Antibody Fv substitutions against a Kazal-like domain from Anas

The target was a Kazal-like domain-containing protein from Anas, a genus of ducks, and the sequence used may represent one domain of it. The site was mainly a loop of mixed charged and hydrophobic residues, with smaller contributions from a strand and helical segments nearby.

Target sequence: EPDGAADQGTEANCGNYDLRKGCTKIFDPICGTDDVLYSNECLLCSQNLQRHTNVRIKYRGKCQNPSPRSNPAQN

Starting Fv, heavy and light chains: VH: QVQLVQSGAEVKKPGSSVKVSCRASGGTFSNYEFSWVRQAPGQGLEWMGGIVPMFGEAHYAQKFQGRVTITADASTSTAYMELSSLRSEDTAVYYCARKPILLKGKPYDYDDYGVYWGQGTLVTVSS VL: AIRMTQSPSSVSASVGDRVTITCRASQSVGFYLAWYQQKPGKAPKLLIYSADTLESGVPSRFSGSGSGTDFTLTISSLQPEDFATYYCQQDLFYPLTFGPGTKVDIK

Residues were numbered sequentially along each chain, without an antibody numbering scheme. All structures and outcomes here came from computational prediction, and no binding was measured.

In the starting model, heavy CDR3 and light CDR3 both formed backbone hydrogen bonds with the target loop, at Cys23, Lys25 and Phe27. Target Lys25 made salt bridges with heavy Glu33 and light Asp91, while heavy CDR2 reached target Leu37, Ser39, Leu43 and Arg69. Each round was built on and compared with the reference, meaning the best design up to that point.

Round 1 introduced heavy p.Lys99Phe, which ranked better and became the reference. Lys99, in CDR3, had placed a positive charge close to target Lys25, whereas the neutral phenylalanine only grazed that residue. Relief of charge repulsion was the likely benefit, and it came despite the loss of the salt bridge between light Asp91 and Lys25.

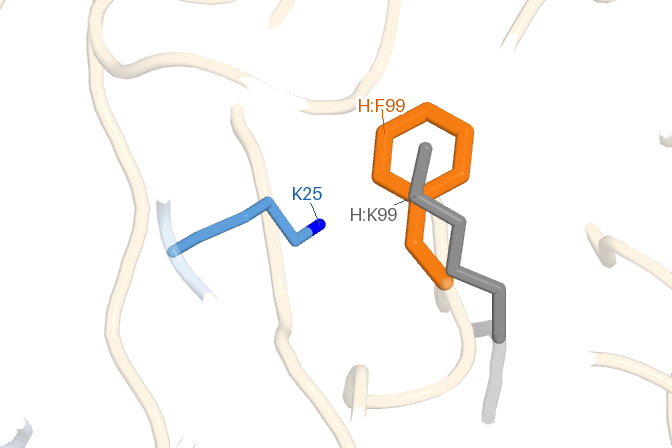
Heavy p.Lys99Phe beside target Lys25, with the old side chain in gray, the new one in orange and the target in blue. In every panel, a dashed line is a polar contact in that particular model; a bond that most other predictions lack is treated as absent in the text.

In round 2, light p.Asp91Trp ranked about the same and was not kept. By then this CDR3 aspartate had only marginal contact with target Lys25, and the tryptophan had no more. Heavy Phe55 lost its packing on target Leu37, and light Tyr94 its packing on Leu43, with little net effect.

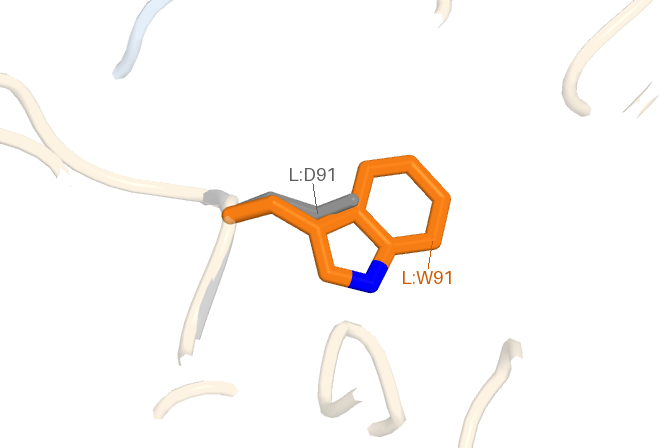
Light p.Asp91Trp, with no target residue near enough to be drawn.

Light p.Leu96Trp, in round 3, was far inferior by the score. The CDR3 leucine had scarcely reached target Lys25. Tryptophan packed against it, but the pose shifted: heavy Ile101 and Lys104 gained packing on target Phe27 and Ile26, respectively, and light Gln27 lost target Lys21. The large ring may have been too bulky for the space around Lys25.

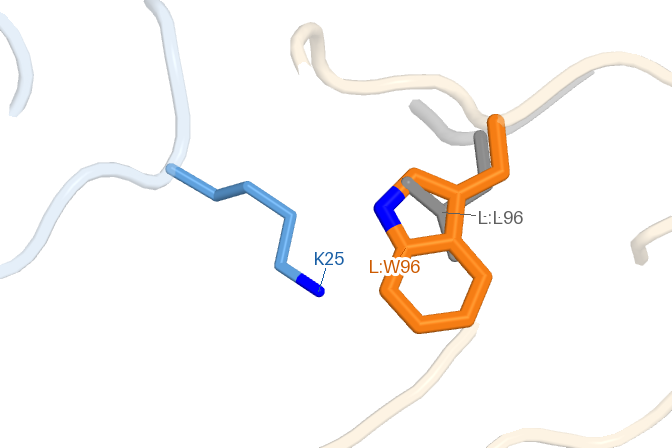
Light p.Leu96Trp and target Lys25.

Round 4 combined heavy p.Leu102Glu with light p.Tyr94Phe and ranked far worse. The complex could not be placed with confidence. In the reference, heavy Leu102 had packed on target Lys25 and Ile26, and light Tyr94 on Lys25 and Leu43, and each had a backbone hydrogen bond to the loop. A carboxylate in a hydrophobic contact was a plausible cause, but its effect could not be separated from the loss of the tyrosine hydroxyl.

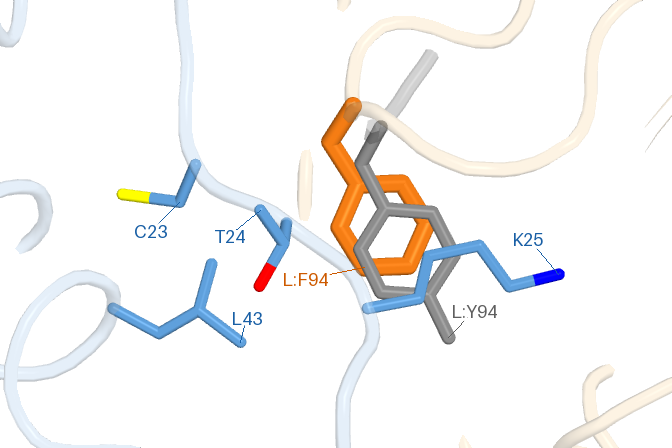
Light p.Tyr94Phe with target Cys23, Thr24, Lys25 and Leu43.

Round 5 made light p.Tyr94Thr alone, and it ranked worse. Threonine kept the backbone hydrogen bond to target Cys23 and packed on that residue, but no longer reached Lys25 or Leu43. The pose moved, and heavy Lys104 picked up target Ile26. The tyrosine side chain appeared to matter because it spanned the loop and the neighbouring helix.

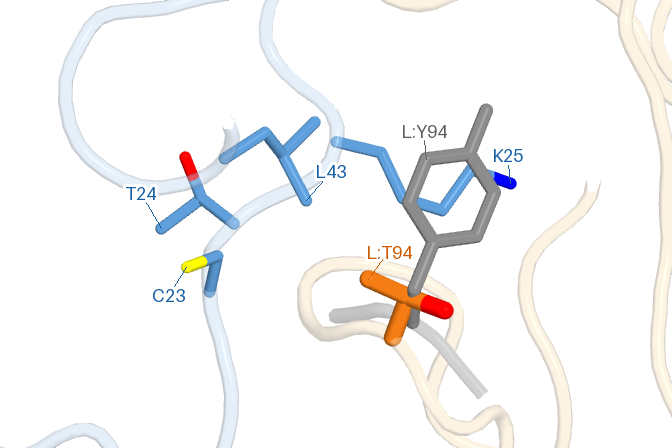
Light p.Tyr94Thr with target Cys23, Thr24, Lys25 and Leu43.

With light p.Phe93Asp, round 6 ranked far worse and gave no reliable model of the complex. The CDR3 phenylalanine had rested on target Cys23 and Thr24. A short, charged side chain that prefers water was presumably a poor replacement for a broad aromatic face against this part of the loop.

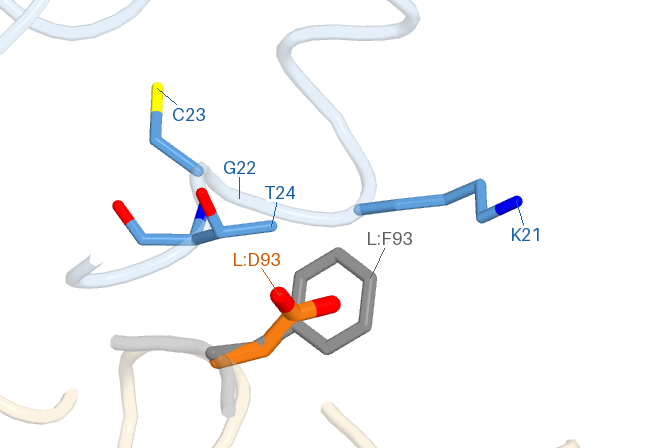
Light p.Phe93Asp beside target Lys21, Gly22, Cys23 and Thr24.

Round 7 paired heavy p.Leu102Pro with heavy p.Leu103Ile. The pair was superior by the score and became the reference. Pro102 preserved the packing on target Lys25 and Ile26 and the backbone hydrogen bond with Phe27. Ile103 only brushed Ile26 and Phe27, where leucine had packed on Phe27. Proline may have stiffened CDR3 in a suitable shape, but the contacts did not explain the gain, and neither substitution was tested alone.

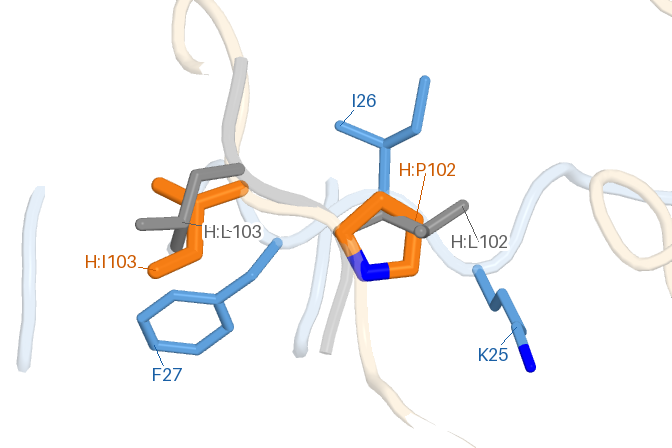
Heavy p.Leu102Pro and p.Leu103Ile with target Lys25, Ile26 and Phe27.

Heavy p.Pro100Gln and heavy p.Ile101Phe, made together in round 8, ranked far worse. No dependable pose emerged. The backbone of Pro100 had been hydrogen bonded to target Lys25, and Ile101 had lain in light contact with Lys25 and Phe27. Losing the proline's constraint, adding a bulky ring, or both could have disturbed this stretch of CDR3.

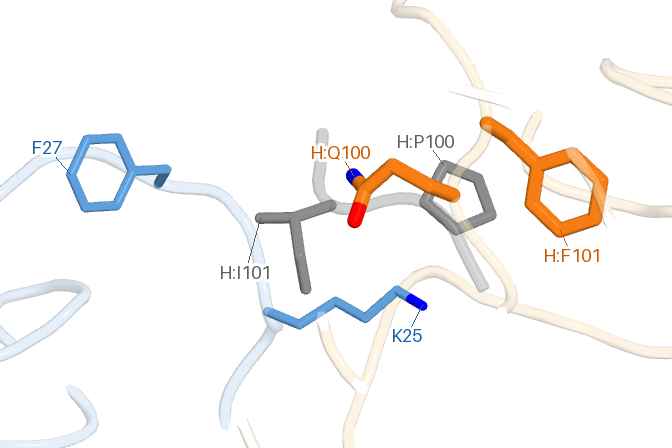
Heavy p.Pro100Gln and p.Ile101Phe, laid onto the earlier design's pose, with target Lys25 and Phe27.

In round 9, heavy p.His59Lys with light p.Leu92Gly proved far inferior by the score. The CDR2 lysine still packed on target Leu43, as histidine had. Light Gly92 retained the backbone hydrogen bond with target Lys25 but gave up the packing on Thr24 and Ile26. Light Tyr32 gained contact with target Ile26 and heavy Glu57 a salt bridge with target Arg51, while light Gln27 lost Lys21. The missing leucine side chain was the more obvious suspect, although the lysine may have contributed.

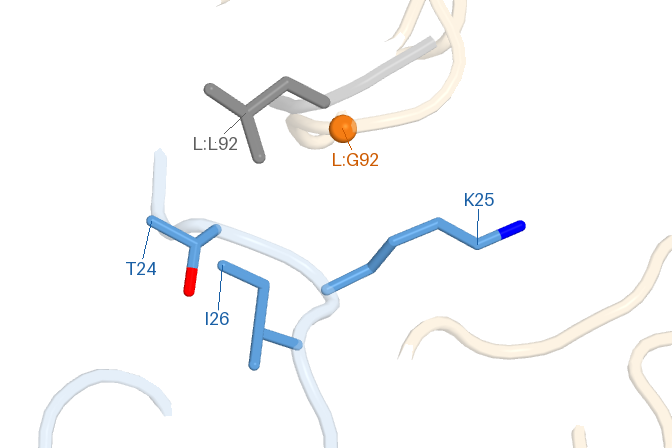
Light p.Leu92Gly with target Thr24, Lys25 and Ile26.

Round 10 brought together heavy p.Ile101Tyr and light p.Tyr94Asp, and ranked far worse. Heavy Tyr101 made more contact than isoleucine, packing on target Lys25 and Phe27 and hydrogen bonding to the Lys25 backbone. However, the pose shifted and heavy Pro100 lost its hydrogen bond to Lys25. Light Asp94 packed on Lys25 without a salt bridge, and lost both Leu43 and the backbone bond to Cys23. This agreed with round 5 on the value of Tyr94, though either substitution could have done harm.

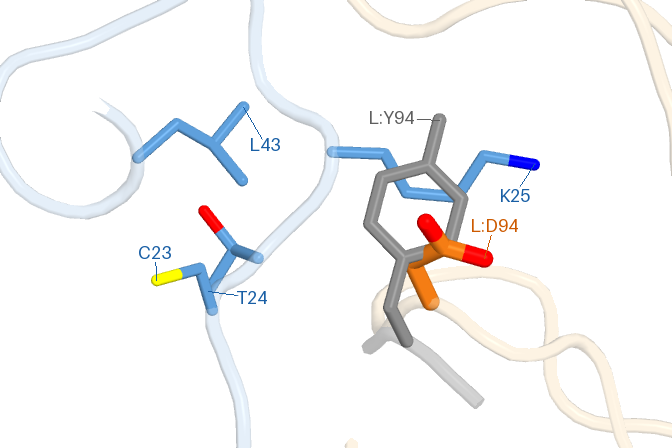
Light p.Tyr94Asp with target Cys23, Thr24, Lys25 and Leu43.

Heavy p.Pro102Ser ranked far worse in round 11. Serine maintained the backbone hydrogen bond with target Phe27 but did not pack on Lys25 or Ile26. Heavy Pro100 again lost its bond to Lys25, and heavy Ile103 gained packing on Phe27. Since leucine and proline had both served at position 102, and variants carrying serine or glutamate had fared badly, nonpolar packing seemed to be the requirement.

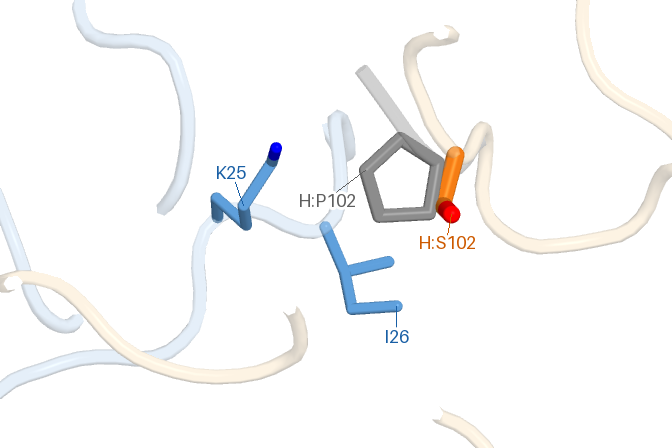
Heavy p.Pro102Ser with target Lys25 and Ile26.

In round 12, heavy p.Phe55Val ranked better and was adopted as the reference. The CDR2 phenylalanine had packed on target Phe27, Leu37 and Ser39, while valine packed only on Leu37, in the strand. Fewer contacts therefore accompanied a better result, perhaps because the compact side chain let the rest of the Fv settle more comfortably.

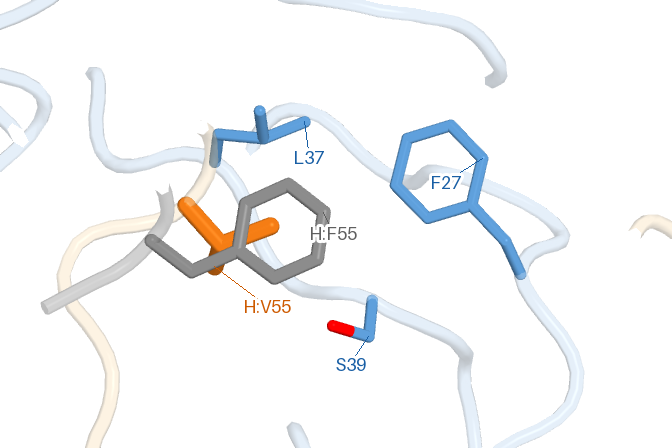
Heavy p.Phe55Val with target Phe27, Leu37 and Ser39.

Round 13, heavy p.Glu57Gly with light p.Leu92Ile, was level with the reference and was not retained. Heavy Glu57 had begun with a hydrogen bond to target Ser39 and a salt bridge with Arg69, but now only skimmed Arg69. Glycine made similarly faint contact with Arg69 and Pro72. Light Ile92 reproduced leucine's packing on Thr24 and Ile26 and its backbone bond with Lys25, suggesting that either branched hydrophobic residue fitted. Light Asp91 gained a backbone hydrogen bond to Lys25.

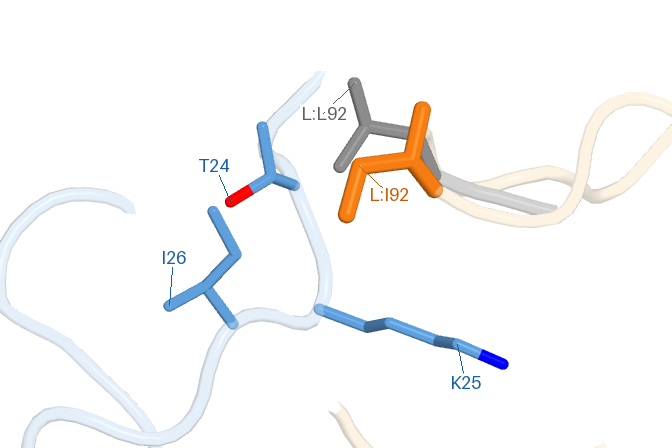
Light p.Leu92Ile with target Thr24, Lys25 and Ile26.

Heavy p.Glu57Gly and heavy p.Tyr110Asp left the ranking essentially unchanged in round 14, and the reference stood. Gly57 made no lasting contact with the target, and neither tyrosine nor aspartate did so at CDR3 position 110. Both positions apparently lay outside the working interface.

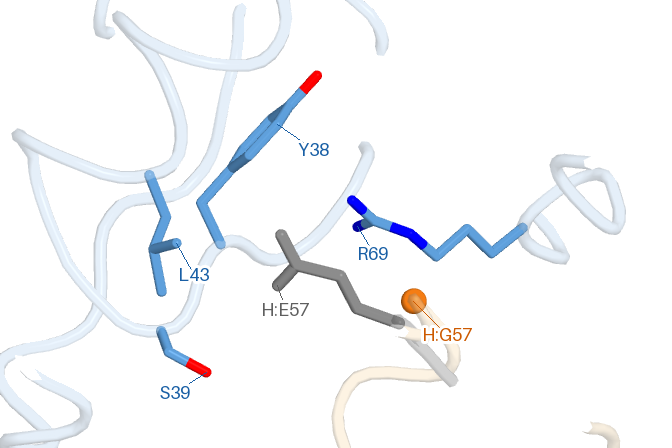
Heavy p.Glu57Gly with target Tyr38, Ser39, Leu43 and Arg69.

Round 15 made heavy p.Val55Leu, which was inferior by the score. Leucine restored packing on target Phe27 and Ser39 alongside Leu37, and its backbone formed a hydrogen bond to Arg69. Both larger residues at this position had thus touched more of the target yet ranked below valine. That suggested a preference for a small hydrophobic side chain, although the contacts did not show why.

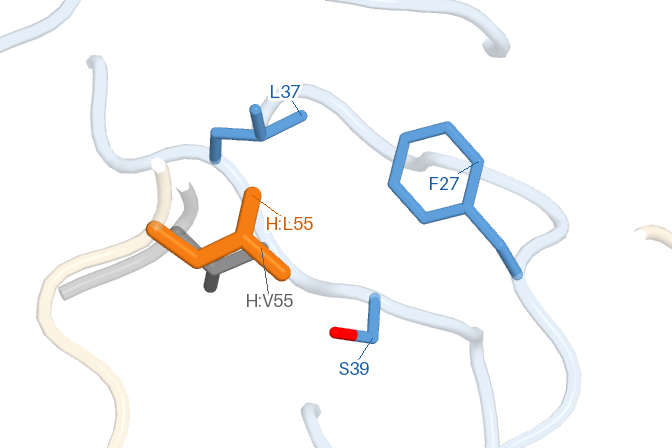
Heavy p.Val55Leu with target Phe27, Leu37 and Ser39.

On its own, in round 16, heavy p.Glu57Gly ranked about the same and was not carried forward. The slight contact with target Arg69 disappeared and nothing replaced it. The glutamate side chain seemed to contribute little in this background.

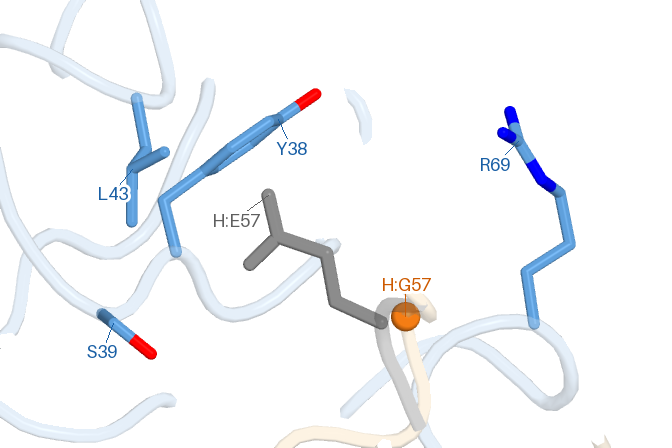
Heavy p.Glu57Gly near target Tyr38, Ser39, Leu43 and Arg69.

Heavy p.Thr28Ser, in round 17, made no appreciable difference to the ranking and was set aside. Neither residue at this CDR1 position had a persistent contact with the target, so removing a methyl group had little to disturb.

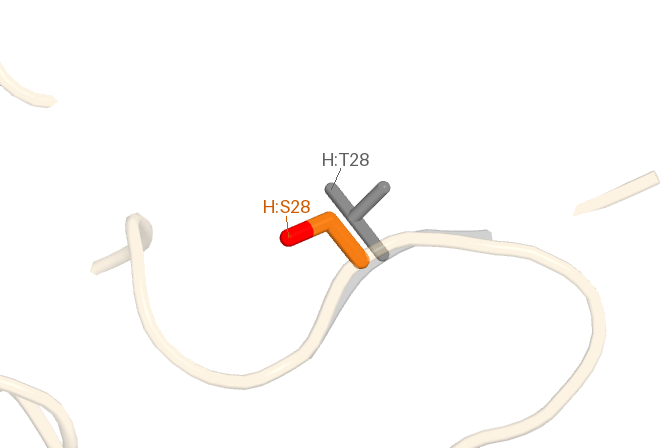
Heavy p.Thr28Ser, with no target residue within drawing range.

Round 18 coupled heavy p.Glu57Gly with heavy p.Phe99Glu and ranked on a par with the reference, which was kept. Gly57 lightly touched target Asn71 and Ala73. Glu99 formed a salt bridge with target Lys25, and light Phe93 gained packing on Cys23, but heavy Pro100 and Ile101 lost their hydrogen bond and packing, respectively, with Lys25. These changes may have cancelled out. Together with round 1, the result suggested that removing the positive charge at position 99 mattered more than supplying a negative one.

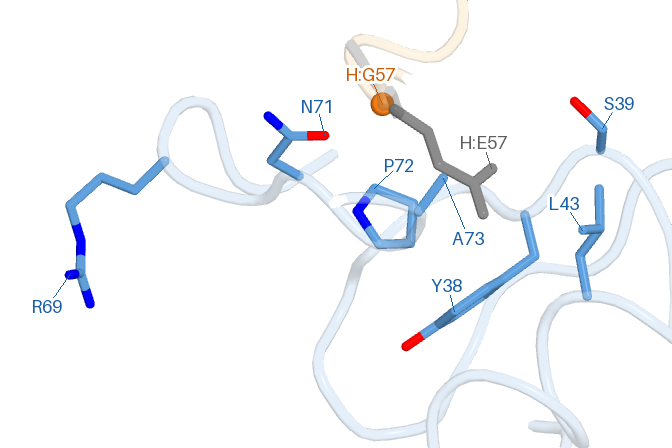
Heavy p.Glu57Gly with target residues including Ser39, Leu43, Arg69, Asn71 and Ala73.

The best design overall was the reference from round 12, carrying heavy p.Phe55Val, p.Lys99Phe, p.Leu102Pro and p.Leu103Ile with an unchanged light chain. It ranked far better than the starting Fv, and its predicted interface was of moderate confidence.

Final Fv: VH: QVQLVQSGAEVKKPGSSVKVSCRASGGTFSNYEFSWVRQAPGQGLEWMGGIVPMVGEAHYAQKFQGRVTITADASTSTAYMELSSLRSEDTAVYYCARFPIPIKGKPYDYDDYGVYWGQGTLVTVSS VL: AIRMTQSPSSVSASVGDRVTITCRASQSVGFYLAWYQQKPGKAPKLLIYSADTLESGVPSRFSGSGSGTDFTLTISSLQPEDFATYYCQQDLFYPLTFGPGTKVDIK

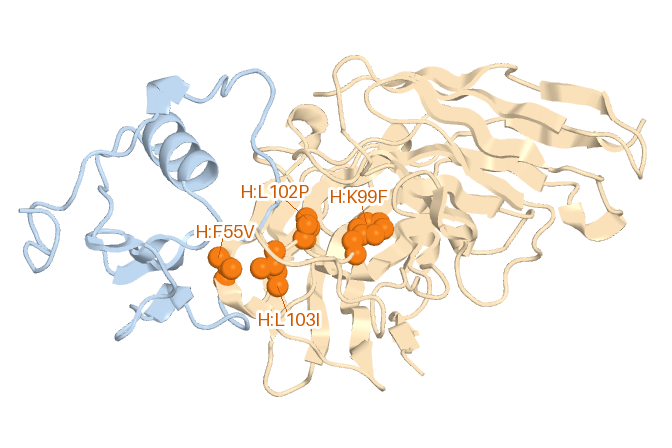
The whole final complex, with the target in pale blue, the Fv in pale orange and the side chains that differ from the start as orange spheres.

The predictions favored a binder that gripped the target loop from Cys23 to Asp28, with backbone hydrogen bonds from light Tyr94 and Leu92 and from heavy Pro102 and Lys104. Target Lys25 was central, forming a salt bridge with heavy Glu33 and a hydrogen bond with heavy Pro100, with a neutral or acidic residue preferred nearby at heavy 99. Heavy Lys104 paired with target Asp28, heavy Met54 packed on Phe27, and heavy His59 on Leu43.

Among the side chains tried, the models favored nonpolar packing at heavy 102, leucine or isoleucine at light 92, phenylalanine at light 93, tyrosine at light 94 and a compact valine at heavy 55. They disfavored a positive charge at heavy 99, tryptophan at light 96, and small polar or acidic replacements at heavy 102 and light 93 and 94. Aromatic residues at heavy 101 also warranted caution, though they were tested only in pairs. Extra contacts alone did not predict a better design, particularly when they came with a shift in the pose.